Designing a Nanobody Against a Veillonella Helix-Turn-Helix Protein

The target is a DNA-binding helix-turn-helix protein from Veillonella sp. CAG:933.

Target sequence: MDIRKYTSTKIKEYRKQRGLTQKELGDLVGVKHNTISGYENGTNEPEQDILFKIASALHISINELFPETKISFLIMALIFQNV

Starting nanobody, numbered sequentially along the chain: QVKLQQSGGGLVQPGGSLRLSCAASESISGPYYMGWYRQAPGNQRELVATILSDGLIIYADSVKGRFTISRDNAKNTVYLQMNNLEPGDTAVYYCNLKVIIYNSPALDYWGQGTQVTVSS

Here is the predicted structure of the unmutated complex.
């Protein structure tokens, strides 16, 4: 499974469910609307801090943006990046 | 159905101040966004400021430092204090409430709109 494609699809899904345009989500997160477009079509990958801002802005857990089978791996990778 | 009653607005000279109010007809349970959009003639409606139910506040870049959004939960009311107004702030301002429903599209409510005019 392509994690970037999964994350892109979920960002778009939750944004639409919240009734937000790409520009509005960008304003909530502090990025331009074309940046949100890139996240949603998979041409641009959000950095860790942007992913947390997106989750906060959409009122979701960050875990909703990743496939369940990758959540433990992602947590381990984040931990090791700071050591 | 929630109704949003707006007040405030009007005509002001550049550098002036105005305060907008928006009262919801009932208290809102659960997650929401509540705030202000604006629309000038010939333009799309744009976000100005919003408060999330957890207290996070977001401003459009063009109004940061000049506008302040606040909330009075007891009155189900949000306020937009607009200082140092510029001609580019001229628009109809709409209160907006988006109520988040788990696994469903958000409920989206709009106020009637109020004109803000900044004449130079």
């Amino acid at each position: 499974m392509d994690i970037r494609k999964y994350t892109s699809t979920k960002i778009k899904e939750y944004r639409k469910q919240r009734g937000l345009t790409q520009k509005e989500l960008g304003d909530l997160v502090g990025v331009k609307h074309n940046t949100i477009s890139g996240y949603e079509n998979g041409t641009n990958e959000p950095e860790q801090d942007i992913l947390f801002k997106i989750a906060s802005a959409l009122h979701i857990s960050i875990n909703e943006l990743f496939p369940e089978t990758k959540i433990s791996f992602l947590i381990m990778a984040l931990i090791f990046q700071n050591v | 159905q929630v109704k949003l009653q707006q007040s405030g607005g009007g005509l002001v000279q550049p550098g002036g101040s105005l305060r907008l109010s928006c009262a919801a007809s009932e208290s809102i349970s659960g997650p929401y966004y509540m705030g202000w959009y604006r629309q000038a003639p010939g333009n799309q409606r744009e976000l100005v400021a919003t408060i999330l139910s957890d207290g996070l506040i977001i401003y459009a870049d063009s109004v940061k430092g000049r506008f302040t959004i606040s909330r009075d939960n007891a009155k189900n009311t949000v306020y937009l204090q607009m200082n140092n107004l510029e001609p580019g702030d001229t628009a109809v301002y709409y209160c907006n409430l988006k109520v988040i429903i788990y696994n469903s599209p958000a409920l989206d409510y709009w106020g009637q709109g109020t004109q803000v005019t900044v004449s130079s």

All structures and outcomes described here are computational predictions, not laboratory measurements.

Trial 1 makes the substitutions P31S in CDR1 and D54H in CDR2, and the result is superior to the starting design by the score. The binder's Ser31 packs against target His59, as the proline did. At position 54, the aspartate only grazes target Ser56, whereas the histidine hydrogen bonds to the Ser56 backbone and packs against His59. A ring that can both donate a hydrogen bond and offer a packing surface plausibly suits this helix end, although the two substitutions are not tested separately. The variant becomes the baseline.

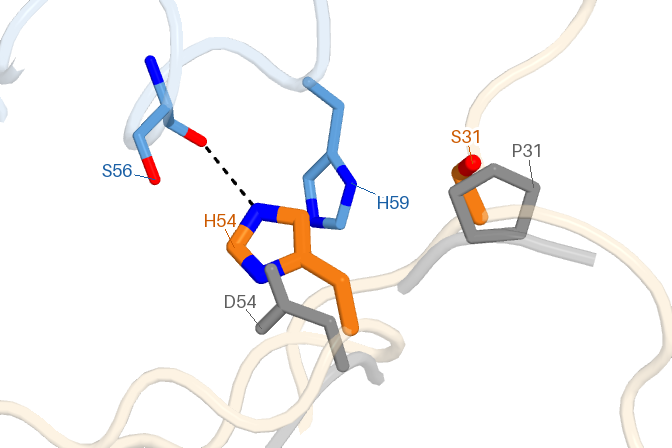
D54H and P31S near target Ser56 and His59, with old side chains in gray, new ones in orange and target residues in blue. Here and below, any dashes link polar atoms that lie close in one sampled model; the text counts only contacts that most of the models share.

Trial 2 introduces Y32F in CDR1 and I101L in CDR3, for a predicted gain. Binder residue 32 keeps its backbone hydrogen bond to target His59, and neither residue at 101 makes steady contact. The differences appear nearby: the binder's Tyr33 trades packing on target Ala57 for packing on Leu28, and its Ser53 gains a hydrogen bond to His59. Any benefit is therefore probably indirect, perhaps a resettling of the loops. Both substitutions are carried forward.

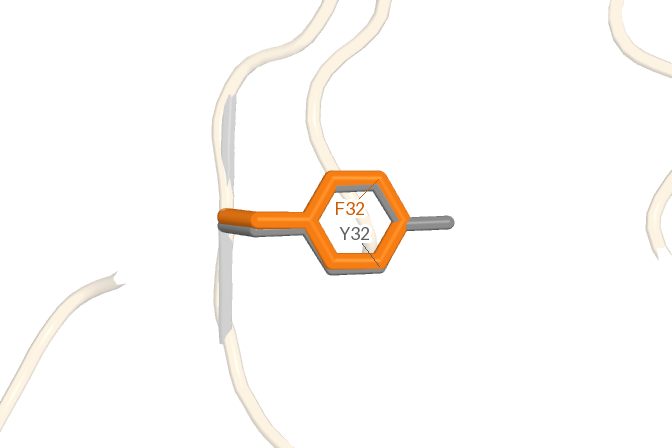
Y32F, with no target residue close enough to be drawn.

Trial 3 pairs Y33F with S53I in CDR2 and is computed to be strongly unfavorable. No reliable bound arrangement emerges. In the baseline, the binder's Tyr33 packs against target Arg18, Leu20, Leu28 and His59 and hydrogen bonds to the Ala57 backbone, while its Ser53 bonds to His59. Each substitution removes a hydroxyl, so the loss of either hydrogen bond could be responsible. Neither is kept.

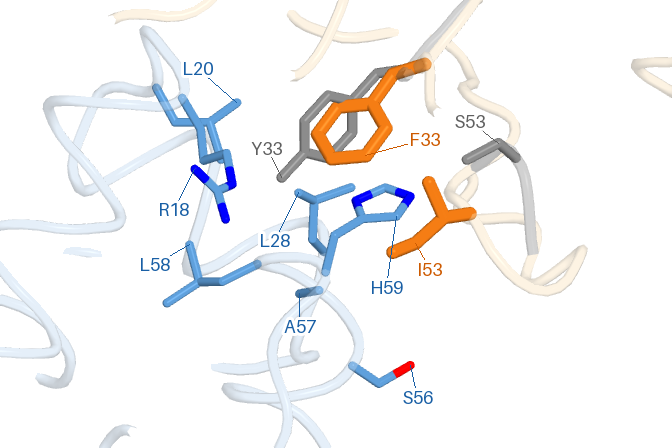
Y33F and S53I laid onto the baseline pose, near target Arg18, Leu20, Leu28, Ala57 and His59.

Trial 4, with T50P and H54R in CDR2, is far inferior by the score, and the complex cannot be modelled with confidence. The binder's Thr50 only brushes target Leu28, but proline could distort the strand that supports the loop. Arginine, long and charged, may also fail to reproduce the fit of His54 against target Ser56 and His59. The baseline stands.

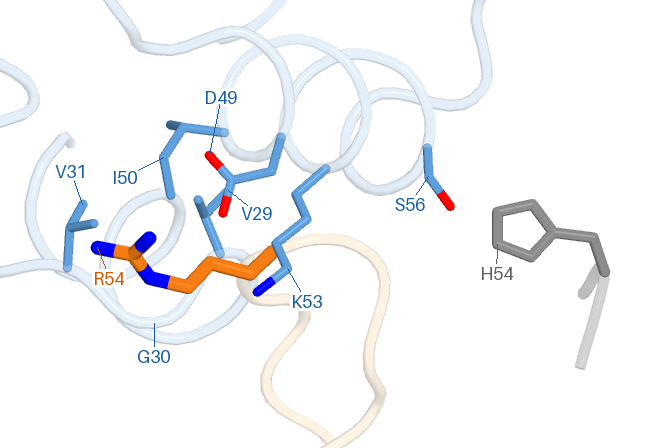
H54R laid onto the baseline pose, near target Asp49, Ile50, Lys53 and Ser56.

Trial 5 changes CDR3 with I100V and S104Q and yields a predicted gain. The binder's Val100 packs against target Arg18 and His59 just as isoleucine did, with one carbon fewer, and residue 104 stays at the fringe of target Gln17. Elsewhere, binder Tyr33 returns from Leu28 to Ala57, and binder Ser53 loses its bond to His59, which suggests that this bond is dispensable. The contacts do not clearly explain the improvement. This variant becomes the baseline.

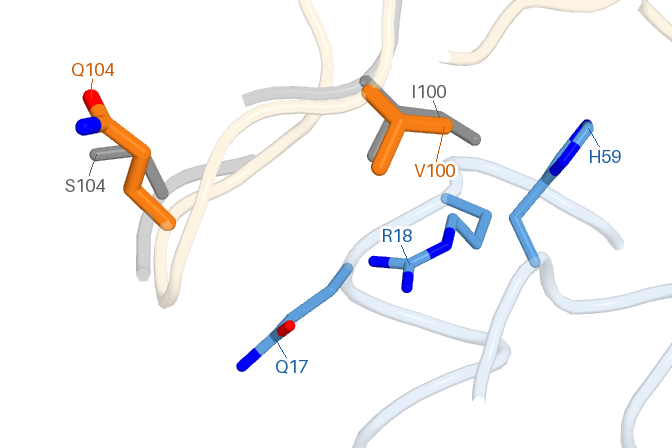
I100V and S104Q near target Gln17, Arg18 and His59.

Trial 6 restores two starting residues through H54D and L101I, and the outcome is a predicted loss. In the baseline, the binder's His54 makes two hydrogen bonds to target Ser56, one to its backbone, and packs against both Ser56 and His59. Aspartate holds none of these contacts. Residue 101 gives up only a glancing touch on target Arg18, so position 54 is the likelier cause, in agreement with trial 1. His54 and Leu101 stay.

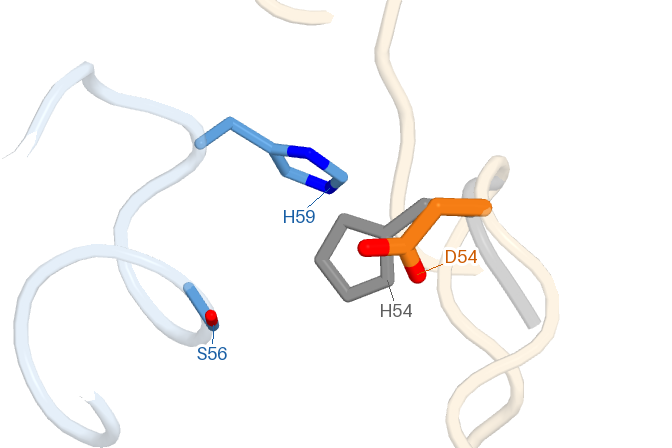
H54D near target Ser56 and His59.

Trial 7 combines F32S with I58Y in CDR2 and is far inferior to the baseline by the score, with no dependable placement of the binder. Its Ile58 had packed against target Leu28, an aliphatic pairing that a bulky tyrosine may crowd. Serine could still make the backbone bond from position 32 to target His59, but losing the ring may loosen CDR1. Both substitutions are dropped.

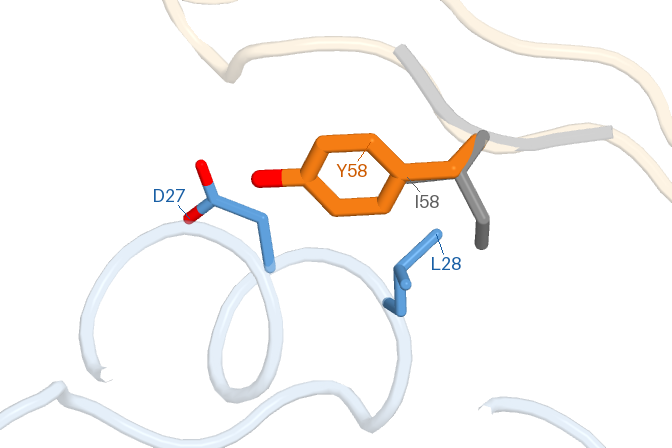
I58Y laid onto the baseline pose, near target Asp27 and Leu28.

In trial 8, I58V and the CDR3 substitution K98Q bring a large predicted loss and leave the binding mode uncertain. Valine shortens the binder side chain that reaches target Leu28. Glutamine removes the charge and part of the hydrocarbon stem of the binder's Lys98, which packs on target Leu20. Thinner coverage of these two leucines is a possible explanation, and the baseline is retained.

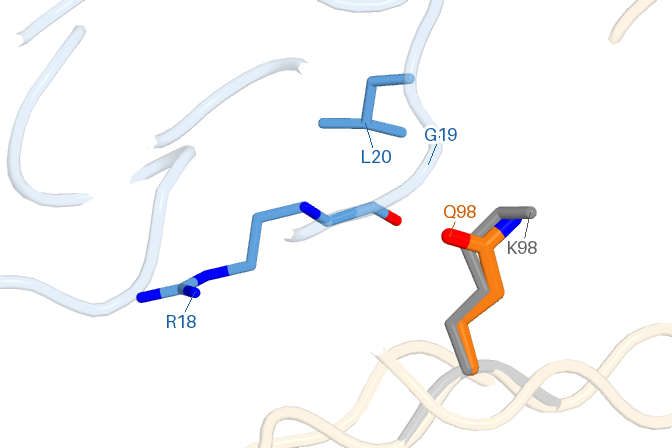
K98Q laid onto the baseline pose, near target Arg18, Gly19 and Leu20.

Trial 9 tests I58Y with N103Y in CDR3, a combination computed to be highly unfavorable. The model finds no convincing complex. The binder's Asn103 has only marginal contact with target Gln17, whereas Ile58 packs on target Leu28. Since trial 7 shares both I58Y and this outcome, suspicion falls on the tyrosine at 58, though it is never tested alone. The variant is set aside.

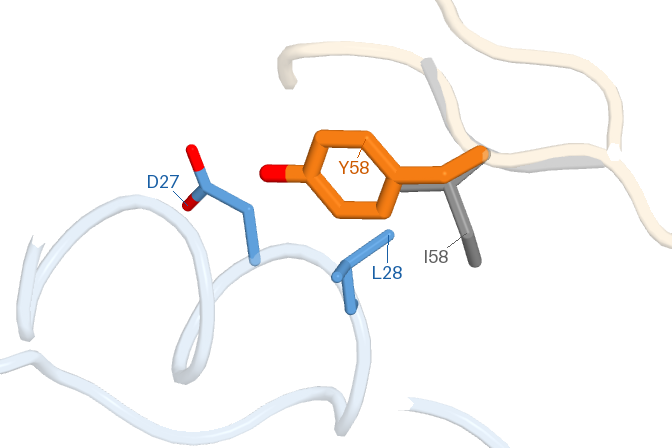
I58Y laid onto the baseline pose, beside target Asp27 and Leu28.

Trial 10 applies Y33L and H54D, with a large predicted loss and no trustworthy bound structure. Leucine lacks both the broad ring that binder Tyr33 presents to target Arg18, Leu20, Ala57 and His59 and the hydroxyl that can bond to the Ala57 backbone. H54D was less damaging in trial 6, so replacing Tyr33 probably adds substantially to the harm. Neither substitution is adopted.

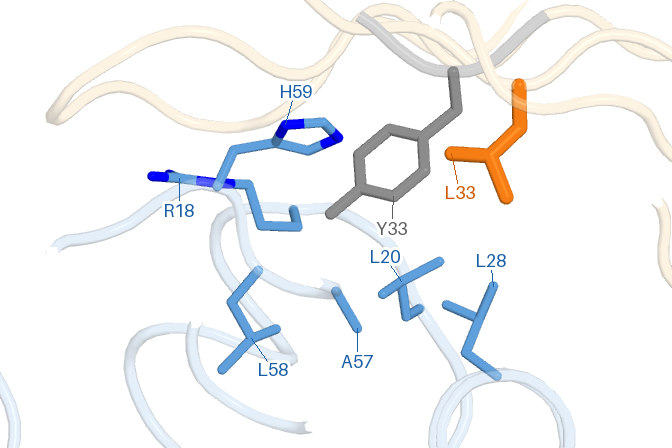
Y33L near target Arg18, Leu20, Leu28, Ala57, Leu58 and His59.

Trial 11, carrying T50R and the CDR3 substitution P105A, is much inferior by the score. The binder no longer settles into a defined position. Its Thr50 and Pro105 only skim target Leu28 and Gln17, respectively, so lost contacts explain little. Arginine may be too large and polar beside Leu28, or alanine may relax a loop shape that proline maintains. The baseline is unchanged.

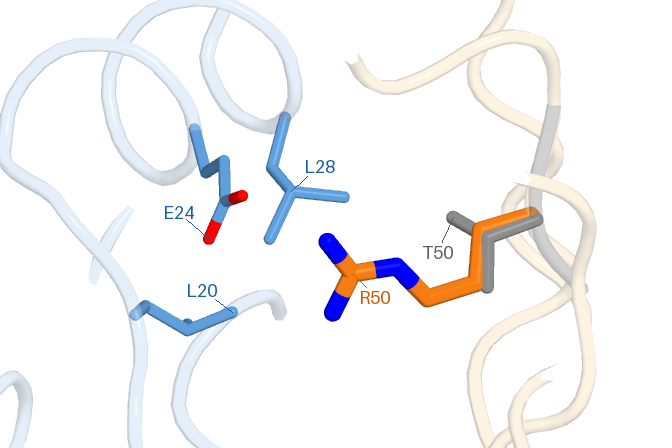
T50R laid onto the baseline pose, near target Leu20, Glu24 and Leu28.

For trial 12, L56Q in CDR2 and L101N are computed to be strongly unfavorable, and no secure docking results. The binder's Leu56 lightly touches target Leu28 and Ser56, and its Leu101 lightly touches Arg18. Such sparse contacts do not account for the outcome. Both substitutions replace a hydrophobic group with a polar amide, which might disturb how the loops pack. Both leucines remain.

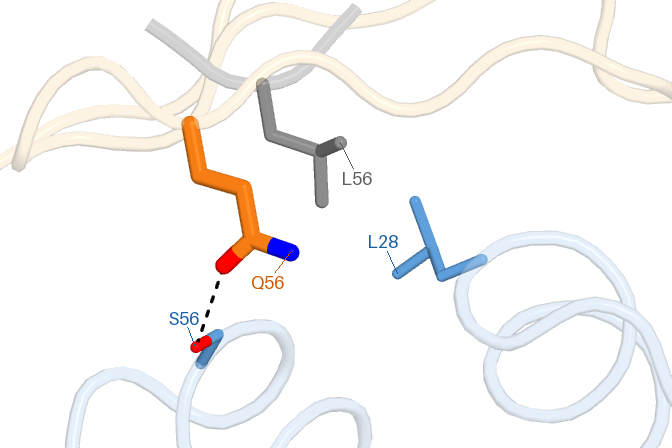
L56Q near target Leu28 and Ser56.

Trial 13 joins Y33H to I58M and gives a large predicted loss, without a credible complex. Histidine is aromatic but shorter than binder Tyr33, and may not reach the target's Ala57 backbone while also covering Arg18, Leu20 and His59. Methionine is hydrophobic but more flexible than the isoleucine that rests on target Leu28. Either mismatch could matter, and the baseline holds.

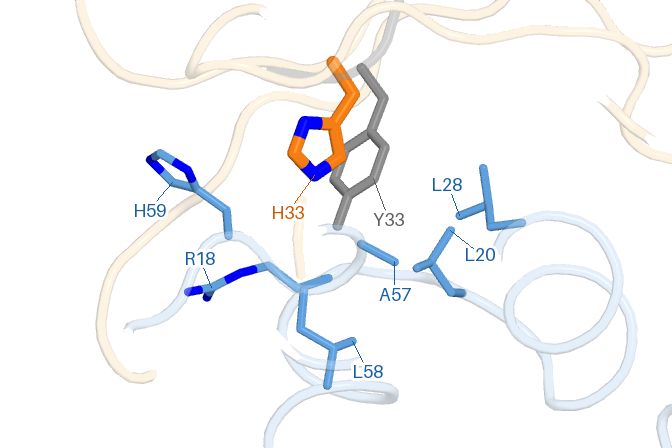
Y33H near target Arg18, Leu20, Leu28, Ala57, Leu58 and His59.

Trial 14 makes L56K and K98F, and the variant is far inferior by the score. Its orientation on the target is unresolved. Lysine at binder position 56 brings a charge close to the nonpolar target Leu28. Phenylalanine at 98 replaces a slender, flexible side chain on target Leu20 with a rigid ring, so hydrophobicity alone may not suffice there. The substitutions are discarded.

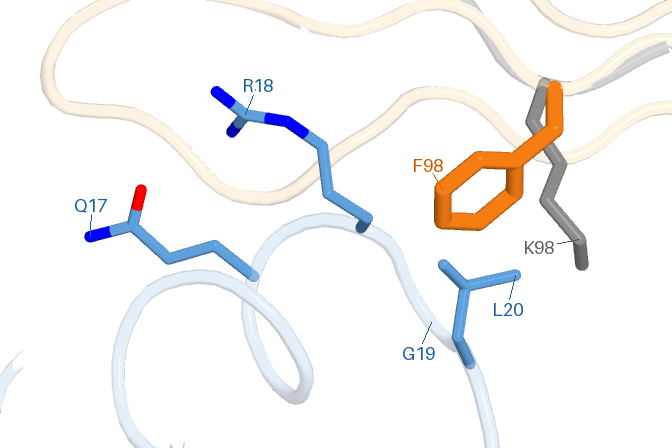
K98F laid onto the baseline pose, near target Gln17, Arg18, Gly19 and Leu20.

In trial 15, F32Y and K98P are computed to be very unfavorable, and no reliable binding mode is found. Tyrosine at binder position 32 supported the backbone bond to target His59 in earlier designs, which makes K98P the stronger suspect. Proline cannot extend toward target Leu20 as lysine does, and it restricts the backbone at the base of CDR3. Phe32 and Lys98 are retained.

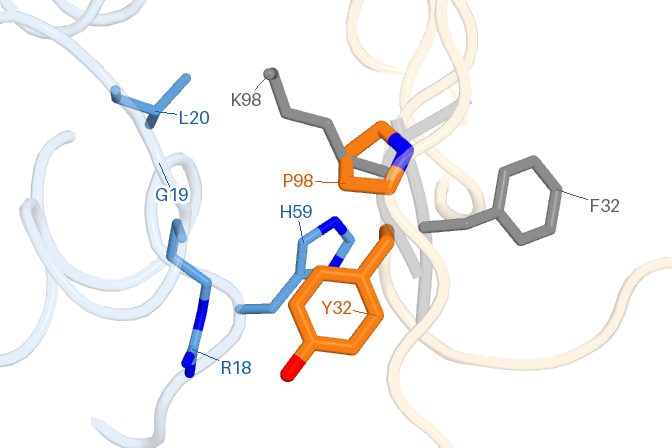
K98P and F32Y laid onto the baseline pose, near target Arg18, Gly19, Leu20 and His59.

Trial 16 couples F32L with A106V in CDR3, for a large predicted loss and an ill-defined complex. The binder's Ala106 makes a backbone-to-backbone hydrogen bond with target Gln17 and packs on Arg18, a close approach that may leave no room for a branched valine. Leucine at 32 also removes a ring from the residue whose backbone bonds to target His59. The baseline stays in place.

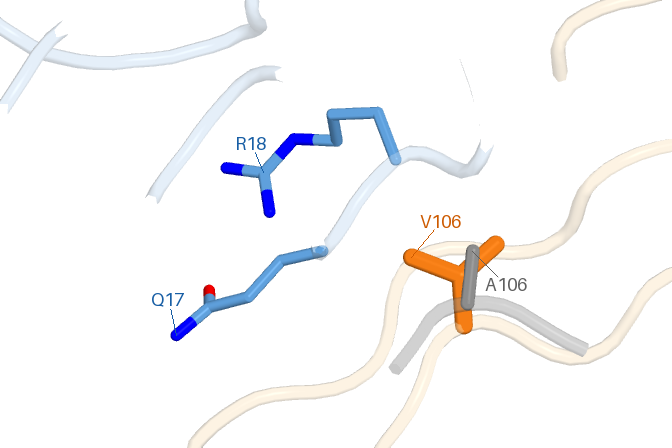
A106V laid onto the baseline pose, near target Gln17 and Arg18.

Trial 17 introduces S31F and the CDR2 substitution L52T, and is markedly inferior by the score. The binder's Phe31 still packs on target His59, but the smaller, polar Thr52 loses the leucine's packing on Ala57 and His59. Binder Phe32 and Tyr33 also lose their contacts with His59, and His54 loses its bond to the Ser56 backbone. New packing of binder Tyr33, Leu47 and Ile58 on target Leu28, Glu24 and Asp27, respectively, suggests a shift toward that helix that does not compensate. Neither substitution is kept.

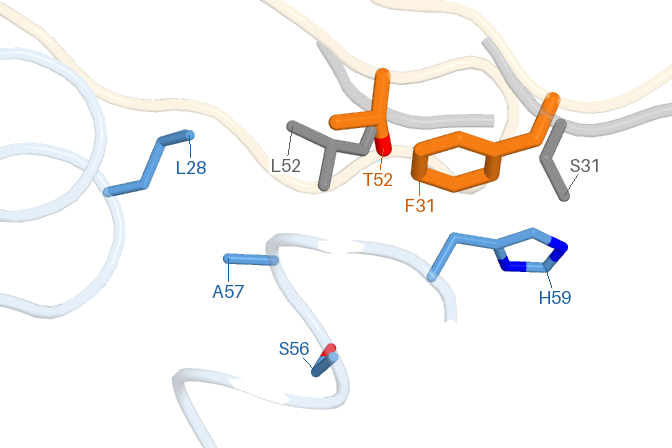
S31F and L52T near target Leu28, Ser56, Ala57 and His59.

Trial 18, with V100I and Q104T, produces a large predicted loss. The binder's Ile100 packs on target Arg18 and His59 as valine did, and Thr104 gains a backbone hydrogen bond to Gln17. Binder Tyr33 adds packing on Leu28 and Ser53 bonds to His59, while His54 loses one hydrogen bond to Ser56. That loss may contribute, but the contacts do not explain so large a drop, and earlier baselines accommodated Ile100. Added contacts evidently need not improve a design. The baseline is kept.

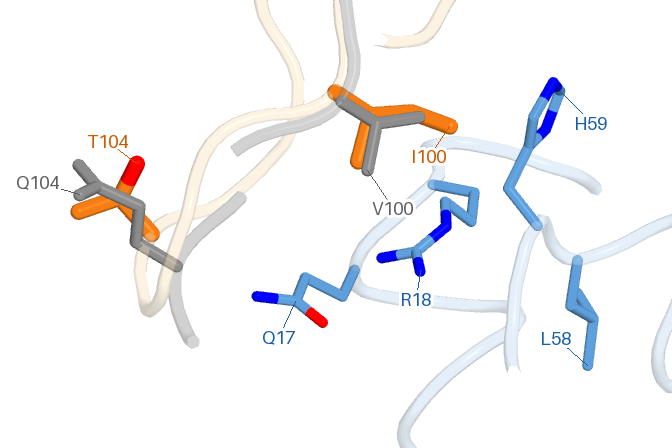
V100I and Q104T near target Gln17, Arg18, Leu58 and His59.

The best design is the one from trial 5, carrying P31S, Y32F, D54H, I100V, I101L and S104Q. It is far superior to the starting nanobody by the score, and its interface is predicted with moderate confidence.

Final sequence: QVKLQQSGGGLVQPGGSLRLSCAASESISGSFYMGWYRQAPGNQRELVATILSHGLIIYADSVKGRFTISRDNAKNTVYLQMNNLEPGDTAVYYCNLKVVLYNQPALDYWGQGTQVTVSS

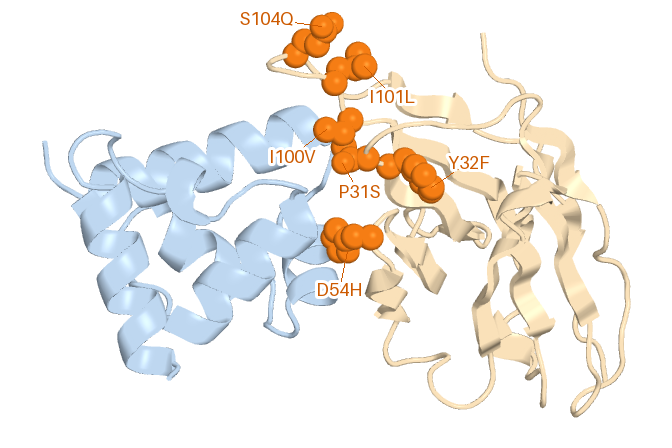
The whole final complex, with the target in pale blue, the binder in pale orange and side chains that differ from the start as orange spheres.

On this target, the predictions favor a binder that surrounds His59 and bonds to the exposed backbone at the neighboring helix end. Binder position 33 is best served by tyrosine, whose ring covers target Arg18, Leu20, Ala57 and His59 and whose hydroxyl can reach the Ala57 backbone. Position 54 favors histidine, for its hydrogen bonds to Ser56 and packing on His59. Around the same target histidine, the preferred binder has a small Ser31, an aromatic Phe32 bonding through its backbone, and aliphatic Leu52 and Val100.

At the edges, the predictions favor the binder's Ile58 on target Leu28, the long, slender Lys98 on Leu20, and a small Ala106 close to Gln17 and Arg18. Framework Tyr37 hydrogen bonds to target Glu24, although no trial tests its importance. Because every trial changes two residues, these individual preferences remain inferences. The patterns to avoid are replacing Tyr33, Ile58 or Lys98, even with similar residues, putting aspartate at 54, introducing proline at 50 or 98, adding bulk at 106, and making the leucines at 52, 56 or 101 polar.